# Antibody Fv variants against small ribosomal subunit protein bS20

Target, bS20: MANIKTAKKMILVHERRRKRNVSVKTRIKNVFKAAIATLEKENSAEVRAQSLSAASSTIDKAVAKGIVHKNKAARRKSRLARKINAANAQA

Starting Fv, numbered sequentially along each chain: VH: QVQLVQSGAEVKKPGASVKVSCKASGFTFTNYNIHWVRQAPGQRLEWMGWINPSNGNTIYDAKFQGRVTITRDTSASTAYMELSSLRSEDTAVYYCARDFYGFPIFGVWGQGTLVTVSS VL: DIVMTQSPDSLAVSLGERATINCKSSQSILDEDLDLNALAWYQQKPGQPPKLLIYWVDSRRSGVPDRFSGSGSGTDFTLTISSLQAEDVAVYYCKQYHSGPTFGGGTKVEIK

Folding the sequences together gives this model.
């Protein structure tokens, strides 16, 4: 029993989901950028590990919500972790 | 204080070579890649290549492959760029720069070294 | 090579007014593993090396005034100076670092 009002409601539901997914992806980008920023200067291993943990947790939550594919998330985390861990090992 | 200090200006004839030094201080030299970038008068910046000081590995831009050699001396915390078979169009200011530990984002720059190639 | 095209080549802006500088890449500069566009902005004054302002499109480096902001997506990127100050007179360069780094041709910003 689809009518014009029902079709408009479905459009609004899809738009809200799109906006929420964009917001989550933006949050992931921001925590990844923050973790990368710790590489500019010699920061403590604790500061870098905390930033990596925040980025990993944020993207893992997005995988659980189906917003980010698990294989893509694993590659993002691995690339970031390798950079952070190498910097901490050099300290 | 984090800094990169380069060797002084050079005047060279066509066909010669030049070697510019870049001494690092205030940070752990082997933790950051060192890049070389040049700027001819009135022209845009031009990336030449980089070195990983921990292992000596280099990558060069194709434009300079075969003429550029980037090296380092870890005991002196110094990187070097040598450009051979100089031509007049190699007249430029040559910069070294430190990245964000393997991301080519240049946060620390040397003061620049003018290399003039003239007959 | 990824070609970076800046516009305008120069612009004159009154003190306190907004300056807008555009940069376009010839192809995508998205780091797909990180899902971040590899775009930085540098300021260069005469006789000085470049100074990093912004990286990853919109991440302002520590110590850079908040009147500098970056935006953009796809292949189109913008540096905005919201209220031009006398010390902002310089040439501004965009740079991609998705591949072998390449710089834009520069935009000279002057006081009108």

Nothing here is measured in a lab: every structure and every effect on binding is a computed prediction.

## 1. Light S59W and R61G

In simulations, the light S59W/R61G mutant is predicted to bind far less favorably than the parent sequence. In CDR-L2, S59 only grazes target K33, while R61 packs against target E40 and forms a salt bridge with it. The mutant has no reliable pose. Glycine cannot keep that charge pair, though the bulky tryptophan may also interfere.

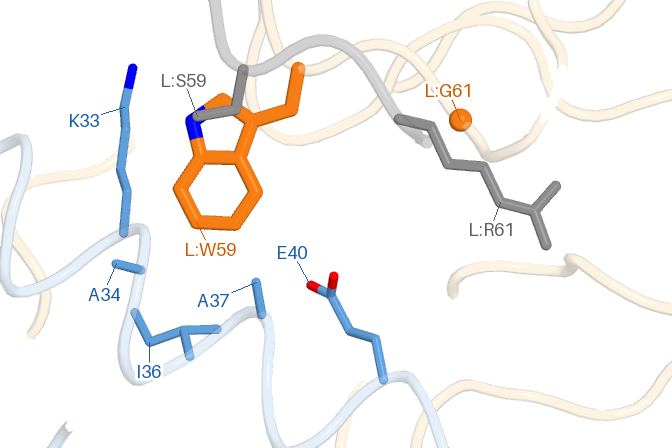
Light S59W and R61G near target K33 and E40, with old side chains gray, new ones orange and target residues blue. Dashes in these pictures mark polar contacts in a single prediction; the text counts only contacts that most of the models share.

## 2. Heavy F100K and light D33E

After heavy F100K and light D33E, the Fv is expected to bind much more loosely. Heavy F100 in CDR-H3 rests against target E40, and light D33 in CDR-L1 against target R79. Both new charges look complementary, yet the model cannot place this mutant with confidence, so the cause stays open.

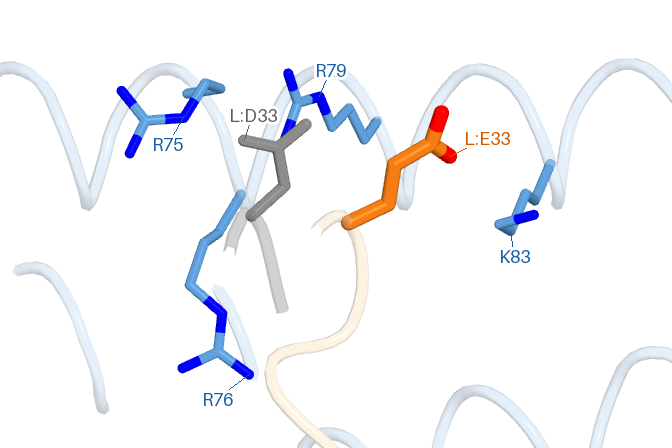
Light D33E with target R75, R76, R79 and K83.

## 3. Heavy T28K, Y32K and R98N

With heavy T28K, Y32K and R98N applied, predicted binding is reduced. The original residues hydrogen-bond to target E42 (T28 and Y32) and the target E40 backbone (R98). Now K28 turns to target Q90, K32 only brushes the site, and N98 makes no lasting contact. Heavy Y101 also loses target A86 and Q90, although light D33 gains a salt bridge to target R79. Positive charge near the target's glutamates apparently cannot substitute for well-placed hydrogen bonds.

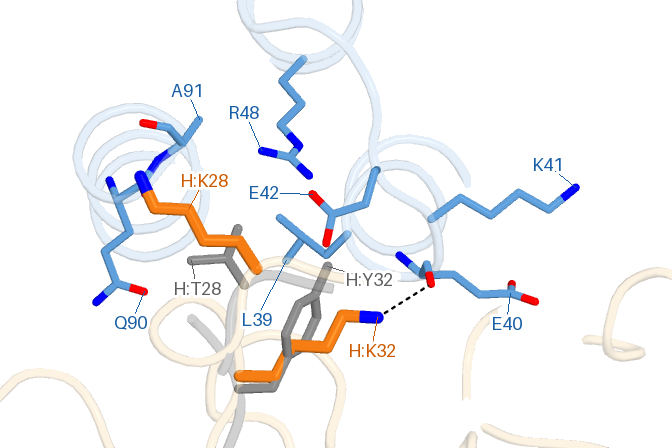
Heavy Y32K and T28K with target L39, E40, E42 and Q90.

## 4. Heavy F100R and Y101F

Per the model, heavy F100R with Y101F probably impairs recognition severely, and no dependable pose emerges. The replacements remove the ring lying on target E40 and the hydroxyl of Y101, a residue that hydrogen-bonds to the target A86 backbone. Either loss could matter.

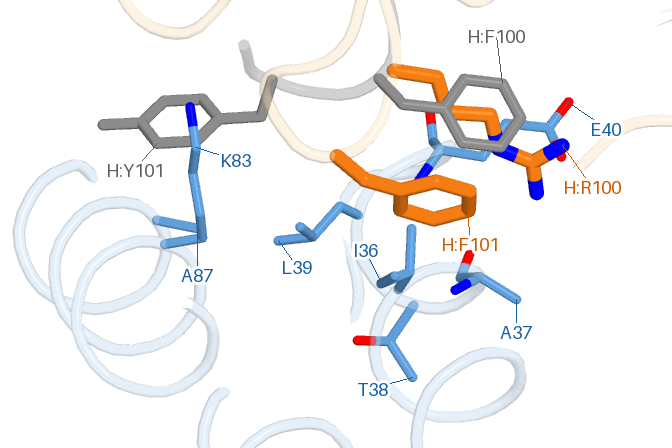
Heavy Y101F and F100R, overlaid on the earlier design's pose, with target L39, E40, K83 and A87.

## 5. Heavy T28V and Y101H, light Y55E

The mutant carrying heavy T28V, heavy Y101H and light Y55E is computed to bind far less favorably. In the parent sequence, heavy T28 hydrogen-bonds to target E42, heavy Y101 covers target L39, A86, A87 and Q90, and light framework Y55 skims target A37. All three change in polarity, and without a trustworthy pose none can be singled out.

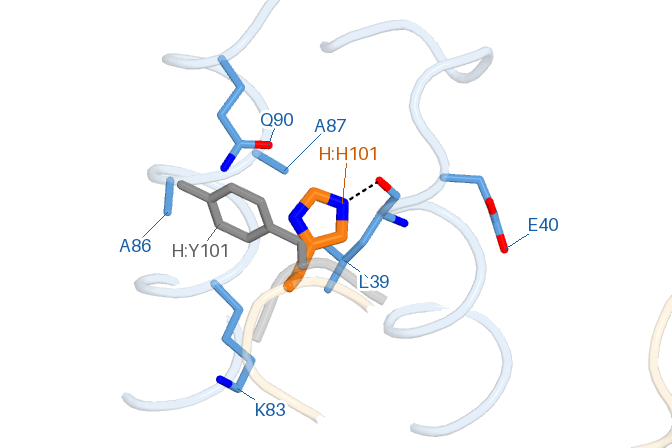
Heavy Y101H with target L39, A86, A87 and Q90.

## 6. Heavy Y101W and F103Y

After heavy Y101W and F103Y, the Fv is predicted to bind more loosely, and its placement is uncertain. F103 normally nestles against target I36, L39 and K83. A hydroxyl may suit that largely nonpolar patch poorly, or tryptophan may crowd neighboring target A86 and A87.

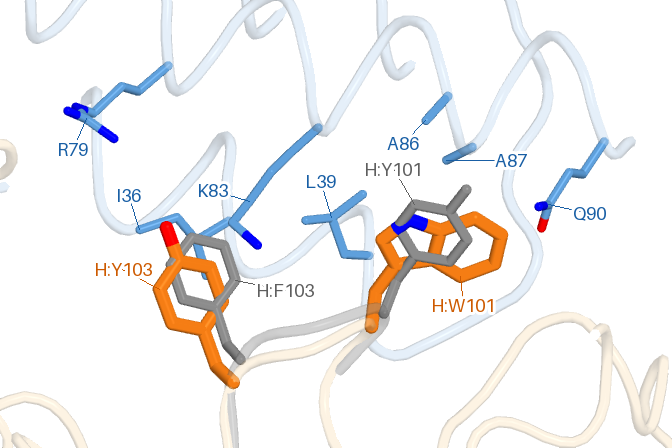
Heavy Y101W and F103Y with target I36, L39, K83 and A87.

## 7. Heavy N31K and Y101G

With heavy N31K and Y101G applied, modelled binding is greatly enhanced. In CDR-H1, N31 hardly reaches target E42, whereas K31 forms a salt bridge with it. G101 gives up the tyrosine's packing and hydrogen bond, but heavy T30 gains hydrogen bonds to target Q90 and A91. Removing the ring may let the target's C-terminus settle against CDR-H1, though the two effects are not separated. This mutant becomes the parent sequence.

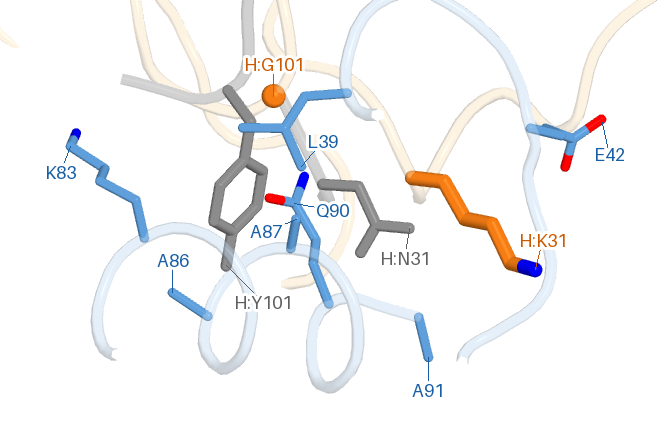
Heavy Y101G and N31K with target L39, E42, Q90 and A91.

## 8. Heavy T28V and light S59E

Per the model, heavy T28V with light S59E probably leaves recognition intact. V28 lacks threonine's hydroxyl but packs on target E42 and hydrogen-bonds to it through its own backbone. Light E59 leans on target K33 more than serine does, without forming a salt bridge. Both positions seem tolerant, and neither replacement is kept.

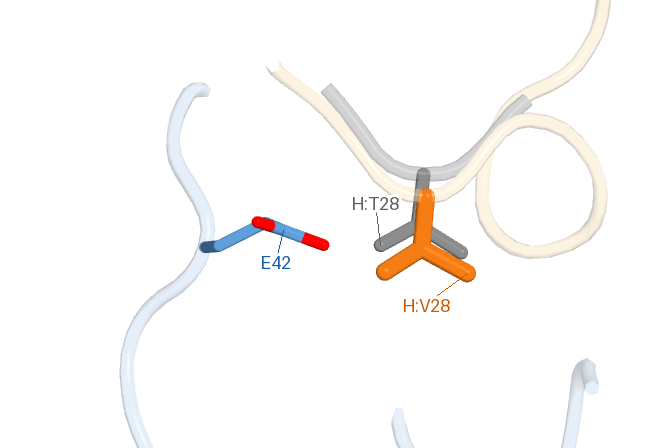
Heavy T28V beside target E42.

## 9. Heavy Y32A, N33L and N52G

Computed binding of the heavy Y32A/N33L/N52G mutant is far less favorable. In the parent sequence, Y32 hydrogen-bonds to the backbone of target K41 and E42, while N33 and CDR-H2 residue N52 hydrogen-bond to target Q90. None of the nonpolar substitutes holds a contact, and heavy T30 loses target Q90 and A91. New packing of heavy K31 on target Q90 evidently does not make up for this polar network.

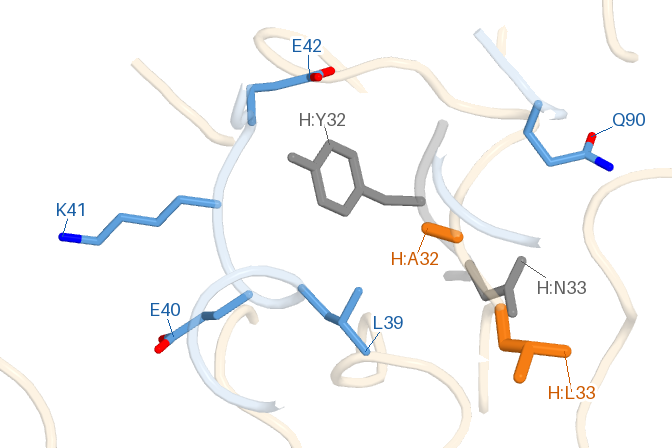
Heavy Y32A and N33L with target K41, E42 and Q90.

## 10. Heavy K31N and F100R

After heavy K31N and F100R, the Fv is expected to bind much more loosely, with no credible pose. Asparagine cannot keep the salt bridge to target E42, and arginine displaces the ring on target E40. Every mutant with a basic residue at heavy 100 fares badly, but each carries a second replacement.

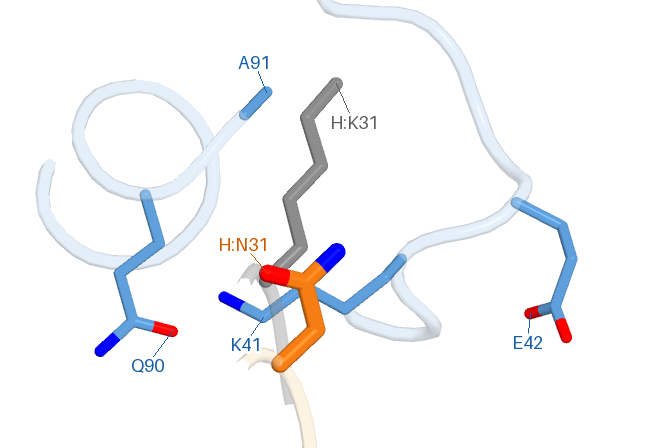
Heavy K31N with target K41, E42, Q90 and A91.

## 11. Heavy Y32D and G101L

With heavy Y32D and G101L applied, predicted binding is much reduced, and the pose is unresolved. Aspartate puts a negative charge where tyrosine lies on target E42. Leucine restores bulk where glycine just brushes target L39 and A87. Repulsion and crowding are both plausible.

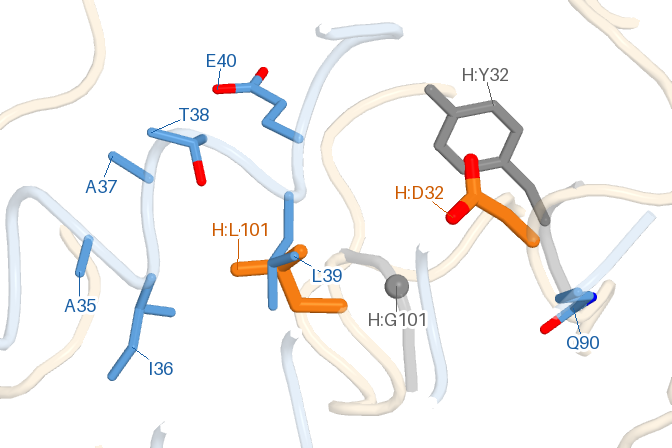
Heavy Y32D and G101L, overlaid on the earlier design's pose, with target L39, E40 and Q90.

## 12. Heavy G102S and light D33E

Per the model, heavy G102S with light D33E probably enhances recognition. Heavy S102 keeps glycine's backbone hydrogen bond to target K83, and adds packing and a bond to that residue's backbone. The longer light E33 stays against target R79 but moves its salt bridge from target R75 to R82. Both replacements enter the parent sequence. Since D33E is tolerated here, F100K becomes the likelier cause in mutant 2.

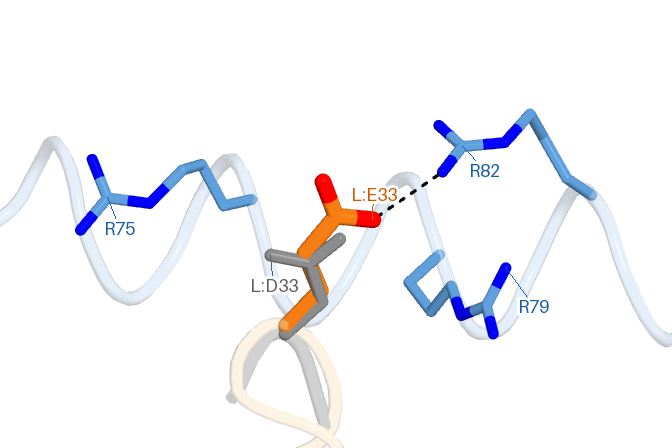
Light D33E with target R75, R79 and R82.

## 13. Heavy S54Y and S102G, light E33D

In simulations, the mutant with heavy S54Y, heavy S102G and light E33D is predicted to bind less favorably than the parent sequence. The reversions remove the added contacts with target K83 and return the salt bridge to target R75. Heavy Y54 packs on target Q90 and A91, which serine scarcely reaches, but heavy T30 loses its hydrogen bond to target A91. The extra packing apparently cannot offset these losses.

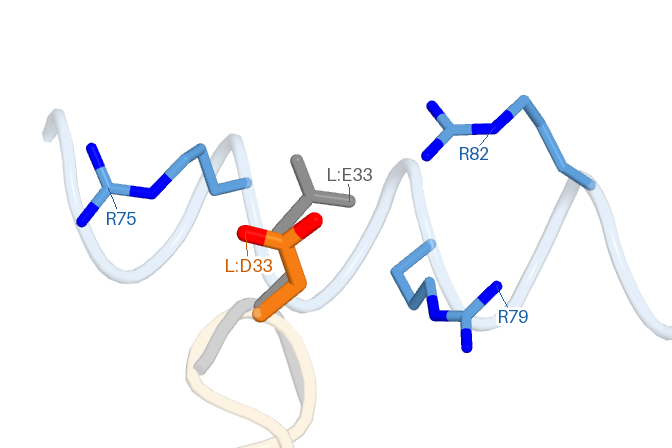
Light E33D with target R75, R79 and R82.

## 14. Heavy N33Y and G101S

After heavy N33Y and G101S, the Fv is expected to bind much more loosely. Y33 loses asparagine's hydrogen bond to target Q90, and S101 adds only glancing contacts. Heavy T30, Y32 and S102 also lose bonds to the backbone of target A91, K41 and K83, respectively. The spread of losses suggests that added bulk shifts the fit.

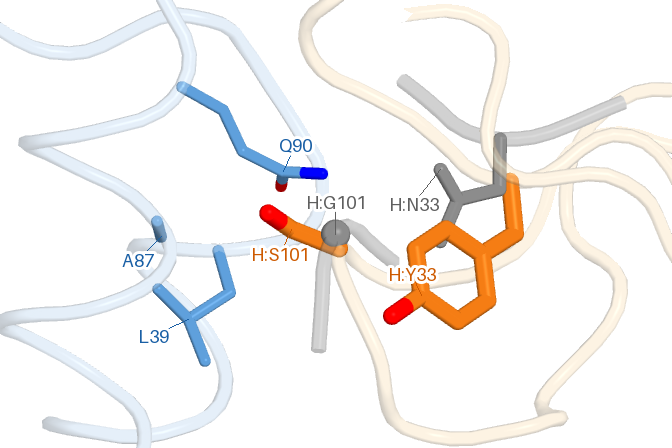
Heavy G101S and N33Y with target L39, A87 and Q90.

## 15. Heavy F27Y, light W56L and P101T

With heavy F27Y, light W56L and light P101T applied, modelled binding is enhanced. Light L56 retains tryptophan's packing on target K33 and I36 and adds a hydrogen bond from its backbone to K33, perhaps because a smaller side chain allows closer approach. Heavy Y32 gains a bond to the target L39 backbone. Heavy 27 still only grazes target E42 and light 101 has no stable contact, so contacts do not reveal their share. All three join the parent sequence.

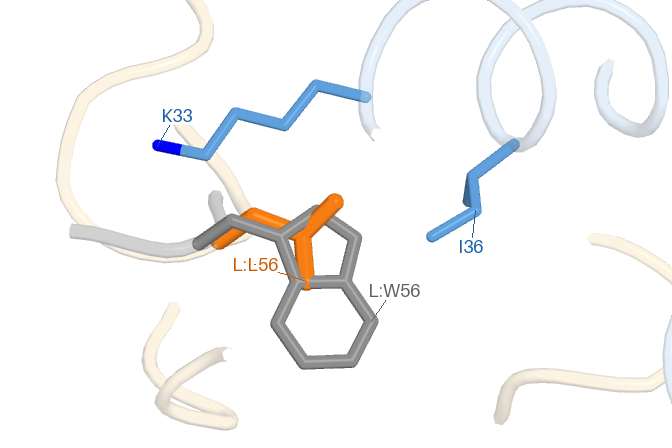
Light W56L with target K33 and I36.

## 16. Heavy F103V, light D31Q and L36Y

Per the model, heavy F103V with light D31Q and L36Y probably impairs recognition severely. Heavy V103 loses the ring's packing on target I36, L39 and K83. Neutral light Q31 gives up the salt bridge to target R79, and light Y36 leaves target K29 and K33. Light E33 also loses its salt bridge to target R82. Nonpolar packing and charge pairing erode together, so blame cannot be divided.

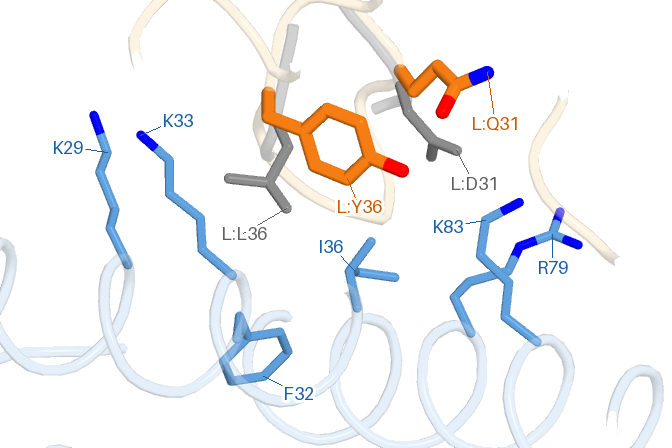
Light L36Y and D31Q with target K29, K33, R79 and K83.

## The resulting design

Mutant 15 is the best overall, with a confidently modelled interface and predicted binding far better than the start. It carries heavy F27Y, N31K, Y101G and G102S, and light D33E, W56L and P101T.

Sequence: VH: QVQLVQSGAEVKKPGASVKVSCKASGYTFTKYNIHWVRQAPGQRLEWMGWINPSNGNTIYDAKFQGRVTITRDTSASTAYMELSSLRSEDTAVYYCARDFGSFPIFGVWGQGTLVTVSS VL: DIVMTQSPDSLAVSLGERATINCKSSQSILDEELDLNALAWYQQKPGQPPKLLIYLVDSRRSGVPDRFSGSGSGTDFTLTISSLQAEDVAVYYCKQYHSGTTFGGGTKVEIK

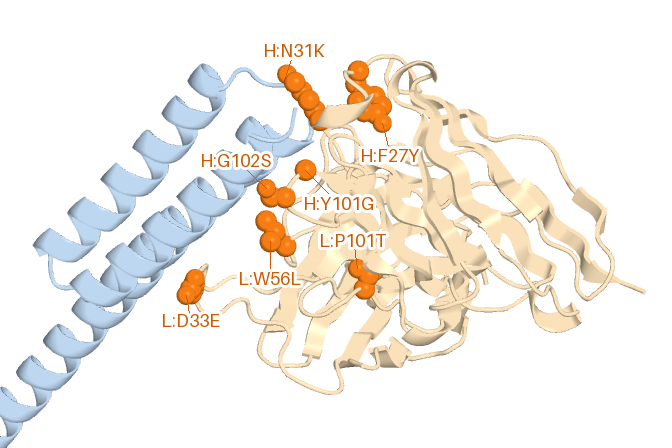
The whole final complex, with the target pale blue, the binder pale orange and side chains that differ from the start as orange spheres.

## What the predictions favor

Since replacements are tested in groups, these preferences are inferences. The target's basic helical face favors acidic partners: light D31 for target R79, light E33 for R82, light D35 for K72 and R76, and light D58 for K33. Nonpolar side chains supply packing, with heavy F103 on target I36, L39 and K83, and leucines at light 34, 36 and 56.

Around target E40 and E42, the predictions favor basic heavy K31, heavy R98 and light R61 alongside aromatic heavy Y32 and F100. Target Q90 and A91 suit the small hydrogen-bonding residues heavy T30, N33 and N52. In CDR-H3, the best designs have glycine at 101 and serine at 102, next to target K83.

The predictions disfavor combinations that put charge at heavy 32 or 100, add bulk back at heavy 101, shrink heavy F103, or remove the partners of target E40, R79 and Q90.